# Fitting a nanobody to Listeria AgrA, one side chain at a time

The surface this nanobody covers lies near the C-terminal end of accessory gene regulator protein A (AgrA) from Listeria. It is built from short strands, their adjoining loops and part of a neighboring helix, and it mixes hydrophobic side chains with acidic and basic ones.

Target sequence: MNIFLIEDDFLHREFIENGILTSTQKLGIISEMHTISNIPAFIEQLEKVPVMDNDIYFLDIDLKEILSGIDIAELIRRKNPHCYLYFITAFENKGIEIINRQILPSGYLTKNPDNLDSISEQLLSTFKTIQEKEMQKALTGDIVLKNGSERVFLRKKDIVFIQTLKGSKNYSEINCKNRSLFVRYPISVLKELFEETNFYTNLKSFIINTNEITLIDRKLGIIHFDYGYELYASKKIIDKLLKHLNS

Starting nanobody (VHH) sequence: AVQLQASGGGFVQPGGSLRLSCAASGFTRSRTNIGWFRQAPGKEREFVSYIITGDGTTYYEDSVKGRFTISRDNSKNTVYLQMNSLRAEDTATYYCAAGRVAETDDKYYDYWGQGTQVTVSS

A model of the two together, with the target as the first chain:
Amino acid sequence: MNIFLIEDDFLHREFIENGILTSTQKLGIISEMHTISNIPAFIEQLEKVPVMDNDIYFLDIDLKEILSGIDIAELIRRKNPHCYLYFITAFENKGIEIINRQILPSGYLTKNPDNLDSISEQLLSTFKTIQEKEMQKALTGDIVLKNGSERVFLRKKDIVFIQTLKGSKNYSEINCKNRSLFVRYPISVLKELFEETNFYTNLKSFIINTNEITLIDRKLGIIHFDYGYELYASKKIIDKLLKHLNS
Amino acid sequence: AVQLQASGGGFVQPGGSLRLSCAASGFTRSRTNIGWFRQAPGKEREFVSYIITGDGTTYYEDSVKGRFTISRDNSKNTVYLQMNSLRAEDTATYYCAAGRVAETDDKYYDYWGQGTQVTVSS
């Protein structure tokens, strides 16, 4: 899961960042923390990179920028109506604007400028709620993997392809639309999670989301995807894939 | 819906030039193989050229290499076939087609436009 923090006050940012890290550690959630210090660069990146359904945004409403936290939230929601959006604010008077702009936040956290430690319990409760929602989605077809004492939460639609990690048969590289991650699962075990799906699993070292293939170059042996991914494969492998795609 | 519209055919003398256009719409993928095929009366359809949208890779059948140039207008979703030094054997109905496999066999092209006639005679 990717976690984004947009807060321009250094002290507030430090407390919130520590609260997020503590909460994810206590709950065993595998995540990547992105603390945003350059808001114009983040907005530019937002236009270029997909927002995933399980991405988590924590936004201060009152940023000292040309764009408010509400403006940024609207941009994010235009990209993905399902991602987790949380406002962290000392102010309670923006609710009508947020409703009218159809931001549909996942929740609000209240910061007390006189006691910033109060946010830690709210963050822990927030991540418990997120974890419960992600576990419920796993019961309906999303994926939860154990990696030691930690949990990896994945949506099948966010996976582009999976391959055996070179040099280790016990590990697989899961290549998602906006990140790659390594899990301690042989690819043969992972294949069982993709039965009766659009994923092609009849390859020794690969699981391919066939919906994510943009072009097959049979002459050069390249399977093209978006998001910067390419797979090189023999003509034999490509012809097996094409036979499957045409059936 | 994917739509292909070929145009620009006509009558020309040997050694002359024509530019065919294929307007392509409805593609949601970042890469598409767009190709030109031709068919003379009583003959099988044959591959002429393709271009891969997104990276601009091109490929040509040997008999047209050096005479024909395939290109793409990034602003108009249009693929062009510039045909120079035309010969009588280039006389055919020209079709544009699209698919997601970079190959020359017409079975790899899922969408076909209507043909445009090219006639080369003195």

Every structure and binding outcome here is a computed prediction, and none has been measured. Each step makes one substitution in the reference, meaning the best design so far, and is compared with it. Residues are numbered sequentially along each chain, without an antibody numbering scheme, and CDR1, CDR2 and CDR3 are the nanobody's three binding loops.

## 1. N33A

The binder's N33, in CDR1, only grazes the target's L215. It seems from the prediction that N33A, when placed in the starting design, is highly favorable to binding.

Alanine makes the same marginal contact, but new ones appear elsewhere. The binder's R31 forms a salt bridge with target D226, and its Y50 packs against and hydrogen-bonds to target D217. A smaller, nonpolar side chain may let these residues settle closer to the surface. N33A is carried forward.

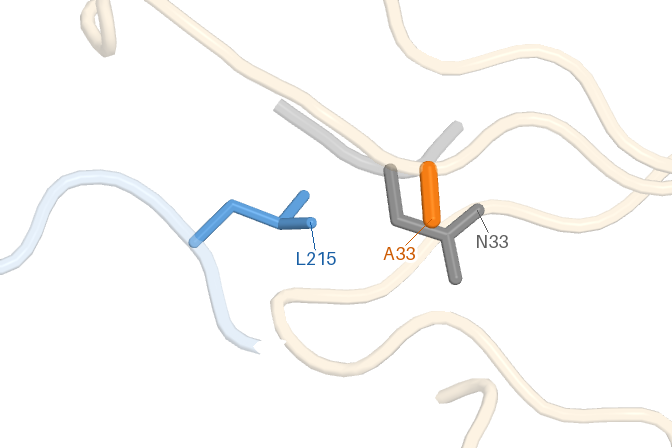
N33A beside target L215, with the old side chain in gray, the new one in orange and the target residue in blue. Dashes in these pictures mark polar contacts in a single prediction; some don't hold up in repeat predictions, and the text doesn't count them.

## 2. R100L

In CDR3, the binder's R100 pairs with target I216 through a hydrogen bond between their backbones. Following R100L, the complex shows improved predicted binding.

Leucine keeps that bond, so the contacts do not explain the gain. One possibility is that a hydrophobic side chain suits the neighborhood of target I213 and L215 better than a charged one. R100L joins the reference.

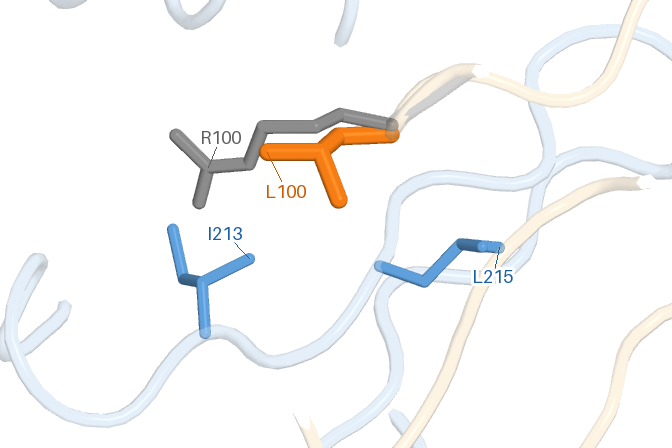
R100L with target residues I213 and L215.

## 3. Y108G

The binder's Y108, also in CDR3, rests against target R218, and glycine removes its side chain altogether. Predicted affinity following Y108G turns out much lower.

The variant cannot be placed on the target with confidence. Aromatic rings often pack well against arginine, so losing the ring probably matters, and glycine may also loosen the loop. The reference keeps Y108.

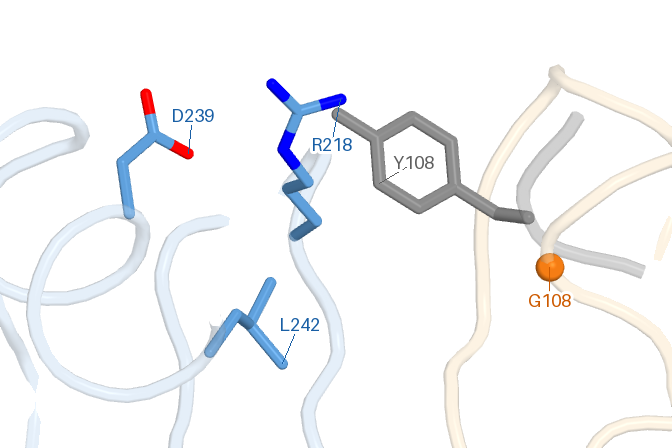
Y108G with target residues R218, D239 and L242.

## 4. A33W

This step puts tryptophan in place of the binder's A33, which lightly brushes target L215. In the modelled complex, A33W is a strongly affinity-reducing change.

No reliable binding arrangement emerges. With alanine ahead of both asparagine and tryptophan, the simplest inference is that this position has little room. Alanine stays.

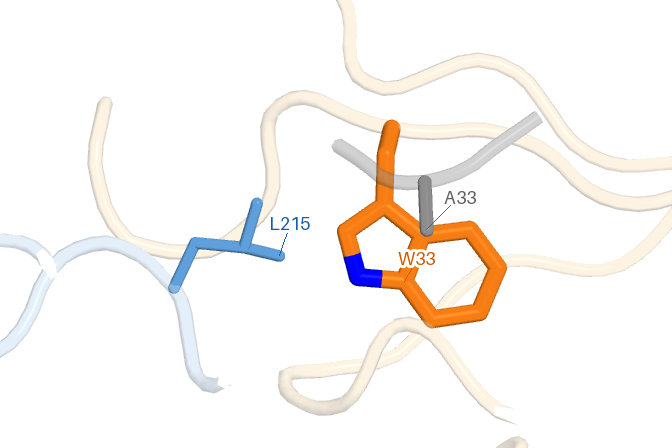
A33W with target residue L215.

## 5. T57A

The binder's T57, in CDR2, makes glancing contact with target D217 and L220. It seems that T57A, when placed in the reference, is inconsequential for predicted binding.

Alanine has no persistent contact with the target, which suggests that the threonine contributes little at this edge of the interface. The substitution is not carried forward.

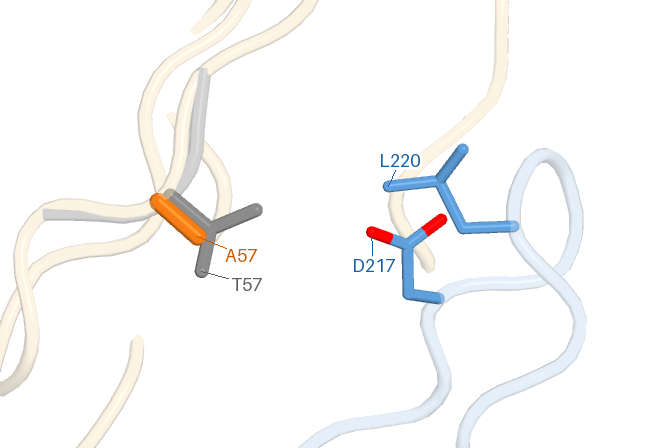
T57A with target residues D217 and L220.

## 6. T32I

The binder's T32, in CDR1, just reaches target L215, and isoleucine offers a larger, nonpolar side chain. Following T32I, the complex shows essentially unchanged computed binding.

Isoleucine also only skims L215. Extra hydrophobic surface generally pays when it becomes buried, and that apparently does not happen here. The reference retains T32.

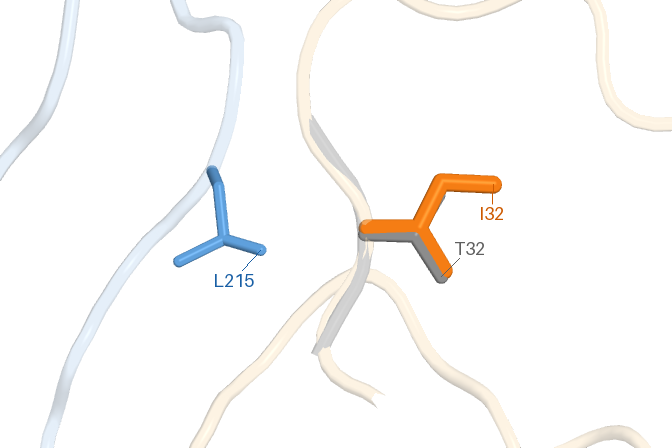
T32I with target residue L215.

## 7. A102S

The binder's A102, in CDR3, sits against target D217 while its backbone hydrogen-bonds to the backbones of target I216, R218 and K219. Serine adds a hydroxyl group. Expected affinity following A102S turns out far lower.

There is no trustworthy structure from which to read new contacts. Where two backbones run this close, a hydroxyl may lack space, or may be buried without a partner to replace the water it loses. A102 remains.

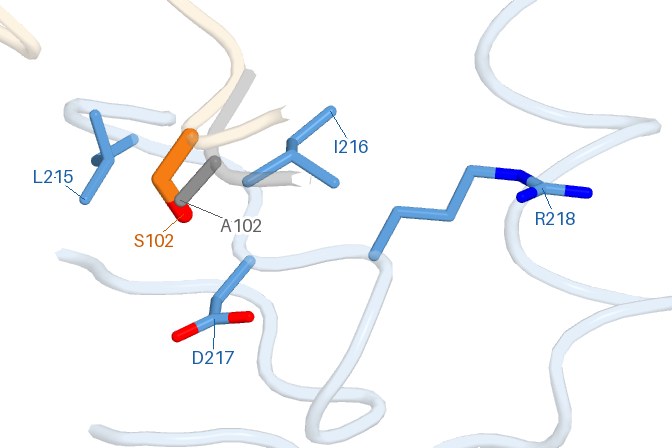
A102S with target residues L215, I216, D217 and R218.

## 8. T32L

Leucine now replaces the binder's T32, which has only its faint contact with target L215. For the binder in complex with the target, T32L is predicted to be roughly affinity-neutral.

The contact with L215 stays marginal. Threonine, isoleucine and leucine all fare alike, suggesting that the interface depends little on this side chain. The reference is unchanged.

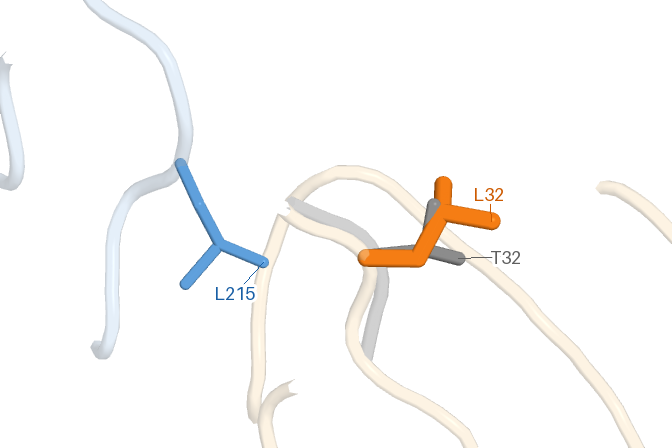
T32L with target residue L215.

## 9. G99L

The binder's G99, in CDR3, lies just within reach of target L215. It seems that G99L, when placed in the reference, is very unfavorable to predicted binding.

The modelled nanobody no longer finds a convincing position on the target. Glycine fits tight spaces and allows backbone angles that other residues resist, so leucine may disturb the shape of CDR3 just ahead of the stretch that pairs with the target. Glycine is kept.

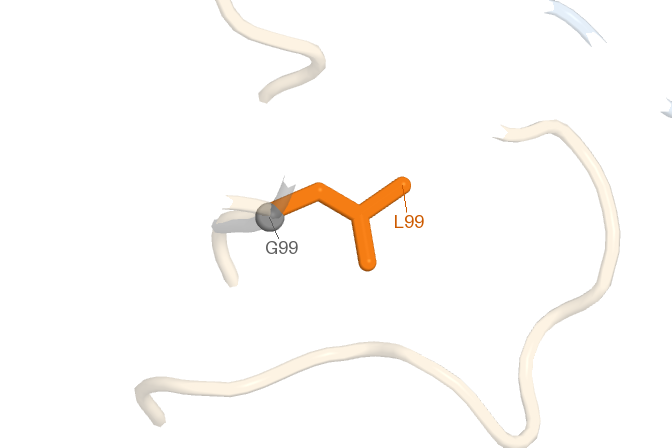
G99L, with the variant laid onto the reference's pose and no target residue near enough to be drawn.

## 10. R31N

The binder's R31, in CDR1, lies across target T214, L215 and H224. It also hydrogen-bonds to T214 and the backbone of F225, and forms the salt bridge with D226. Following R31N, the complex shows improved binding in the prediction.

Asparagine keeps the hydrogen bond to T214 and the packing against T214 and L215. The contacts with H224, F225 and D226 disappear, as does a hydrogen bond from the binder's S30 to D226. These losses do not explain an improvement, but a short side chain may hold T214 at less cost in flexibility than a long one. R31N enters the reference.

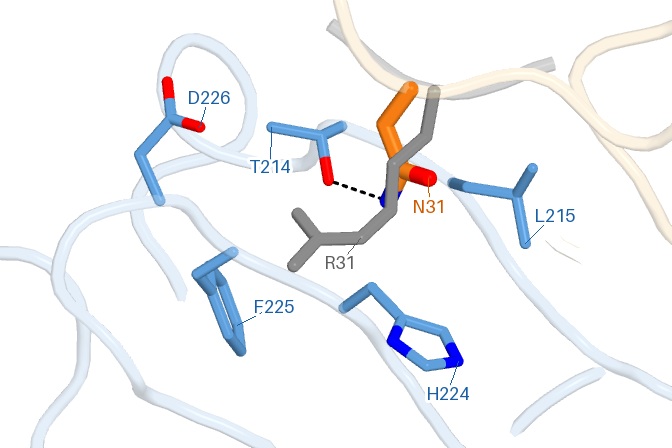
R31N with target residues T214, L215, H224, F225 and D226.

## 11. N31Q

The binder's N31 hydrogen-bonds to target T214 and packs against T214 and L215. Glutamine carries the same amide one carbon farther out. Computed affinity following N31Q turns out lower.

Glutamine preserves those contacts and reaches target H224, and the bond from binder S30 to target D226 returns. Arginine shares both features, and it too trails asparagine. The longer side chains may hold CDR1 in a less favorable position despite touching more of the target. N31 stays.

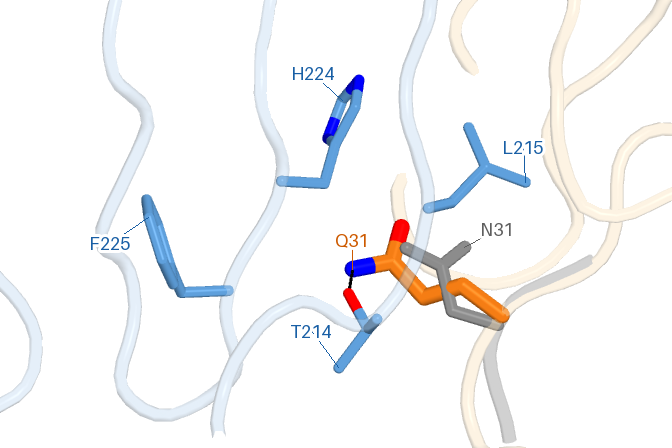
N31Q with target residues T214, L215, H224 and F225.

## 12. D55G

The binder's D55, in CDR2, places its negative charge near another, that of target E230. In the modelled complex, D55G is an approximately affinity-neutral change.

Glycine removes the pairing of like charges and makes no lasting target contact. Water may already screen the repulsion, or added flexibility may offset the relief. The reference keeps D55.

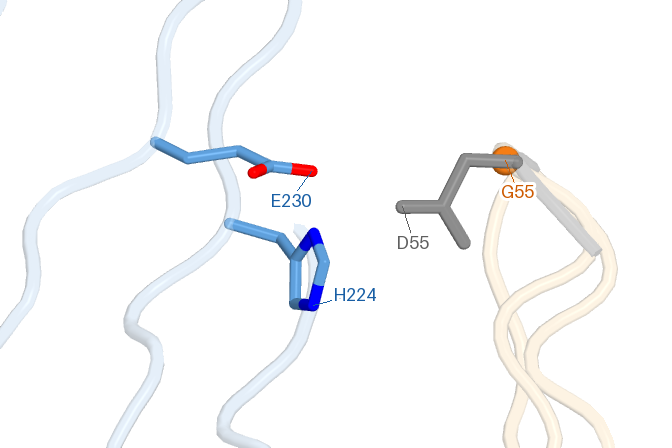
D55G with target residues H224 and E230.

## 13. Y108S

In the current reference, the binder's Y108 both packs against and hydrogen-bonds to target R218. It seems that Y108S, when placed in this design, is unfavorable to predicted binding.

Serine has no consistent contact with the target. It retains a hydroxyl, but is probably too short to bring it to R218, and it has no ring to lay against the arginine. Tyrosine is retained.

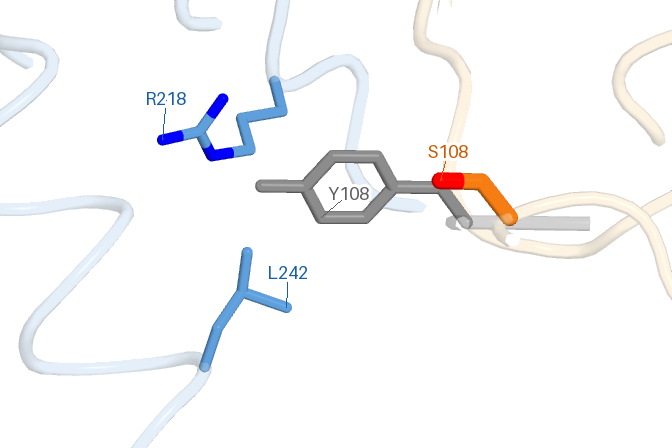
Y108S with target residues R218 and L242.

## 14. Y108P

Here proline replaces the binder's Y108, with its packing and hydrogen bond to target R218. Following Y108P, the complex shows severely impaired predicted binding.

Proline does not hold on to the target, and the nanobody shifts position. Target K219 loses both its backbone hydrogen bond with binder A102 and its packing with binder E103. Proline's constrained backbone may reshape CDR3, compounding the loss of the aromatic ring. The substitution is set aside.

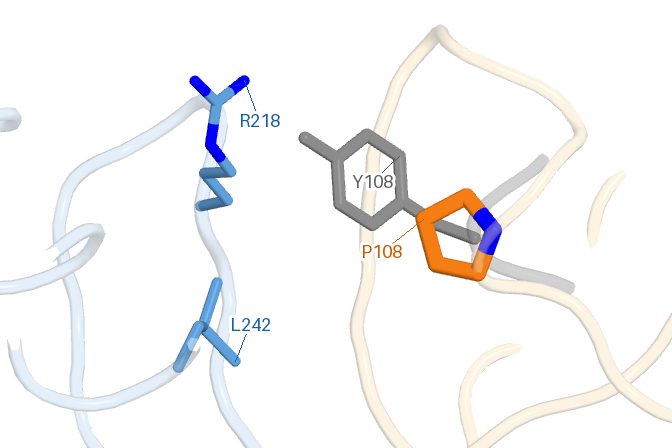
Y108P with target residues R218 and L242.

## 15. Y108K

Lysine puts a long, positively charged side chain where the binder's Y108 meets target R218. Modelled affinity following Y108K turns out much lower.

Lysine finds no stable partner on the target. The same contacts of binder A102 and E103 with target K219 are lost, and binder N31 stops packing against target T214. Repulsion from R218 plausibly adds to the cost of removing tyrosine. Y108 stays.

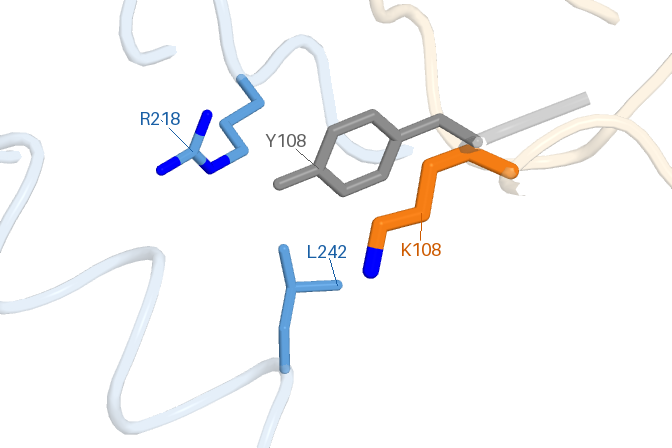
Y108K with target residues R218 and L242.

## 16. V101W

The binder's V101, in CDR3, makes a hydrophobic contact with L242 on the target's helix. For the binder in complex with the target, V101W is predicted to be a sharply affinity-reducing change.

The resulting complex is too uncertain to interpret. Tryptophan is probably too bulky for the space that valine fills, and could pry the neighboring backbone hydrogen bonds apart. Valine is kept.

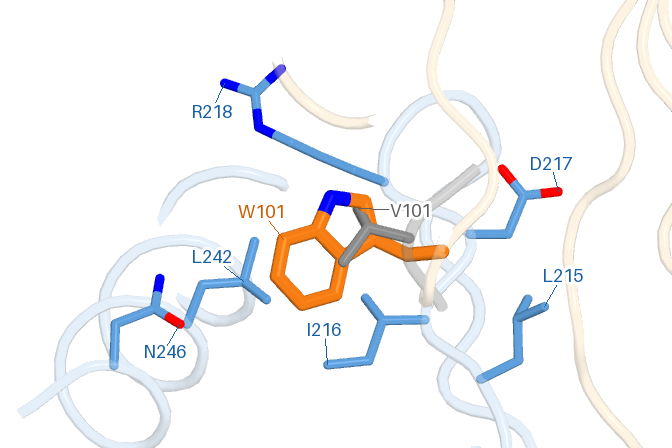
V101W, laid onto the reference's pose, with target residues L215, I216, D217, R218, L242 and N246.

## The resulting design

The best design overall carries N33A, R100L and R31N. Its predicted binding is far better than that of the starting nanobody, and its interface is modelled with moderate confidence.

Final nanobody sequence: AVQLQASGGGFVQPGGSLRLSCAASGFTRSNTAIGWFRQAPGKEREFVSYIITGDGTTYYEDSVKGRFTISRDNSKNTVYLQMNSLRAEDTATYYCAAGLVAETDDKYYDYWGQGTQVTVSS

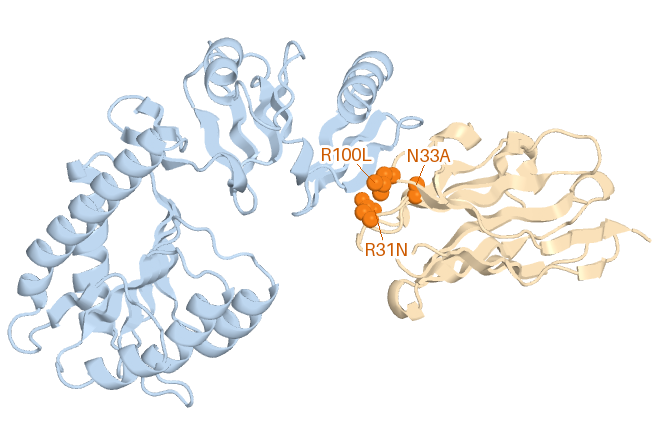
The whole final complex, with the target in pale blue, the binder in pale orange and the side chains that differ from the start as orange spheres.

## What this target wants from a binder

The predictions favor a CDR3 that lies backbone to backbone with target I216, R218 and K219, through binder positions 100 and 102. They prefer leucine to arginine at 100, a compact valine at 101 against target L242, and alanine at 102. Target R218 is met by a salt bridge from binder E103 and by tyrosine at 108, which outperforms every replacement tried.

In the binder's CDR1, the favored side chains are short: alanine at 33, and asparagine at 31 to hydrogen-bond with target T214. In CDR2, Y50, I52 and Y59 cover target L215, D217, K219 and L220, although no step tests them. The substitutions tried at binder positions 32, 55 and 57 make little difference.

The predictions argue against bulk at binder positions 33, 99 and 101, a hydroxyl at 102, a longer side chain at 31, and loss of the tyrosine at 108. On this surface, they appear to reward a close backbone fit more than extra side-chain contacts.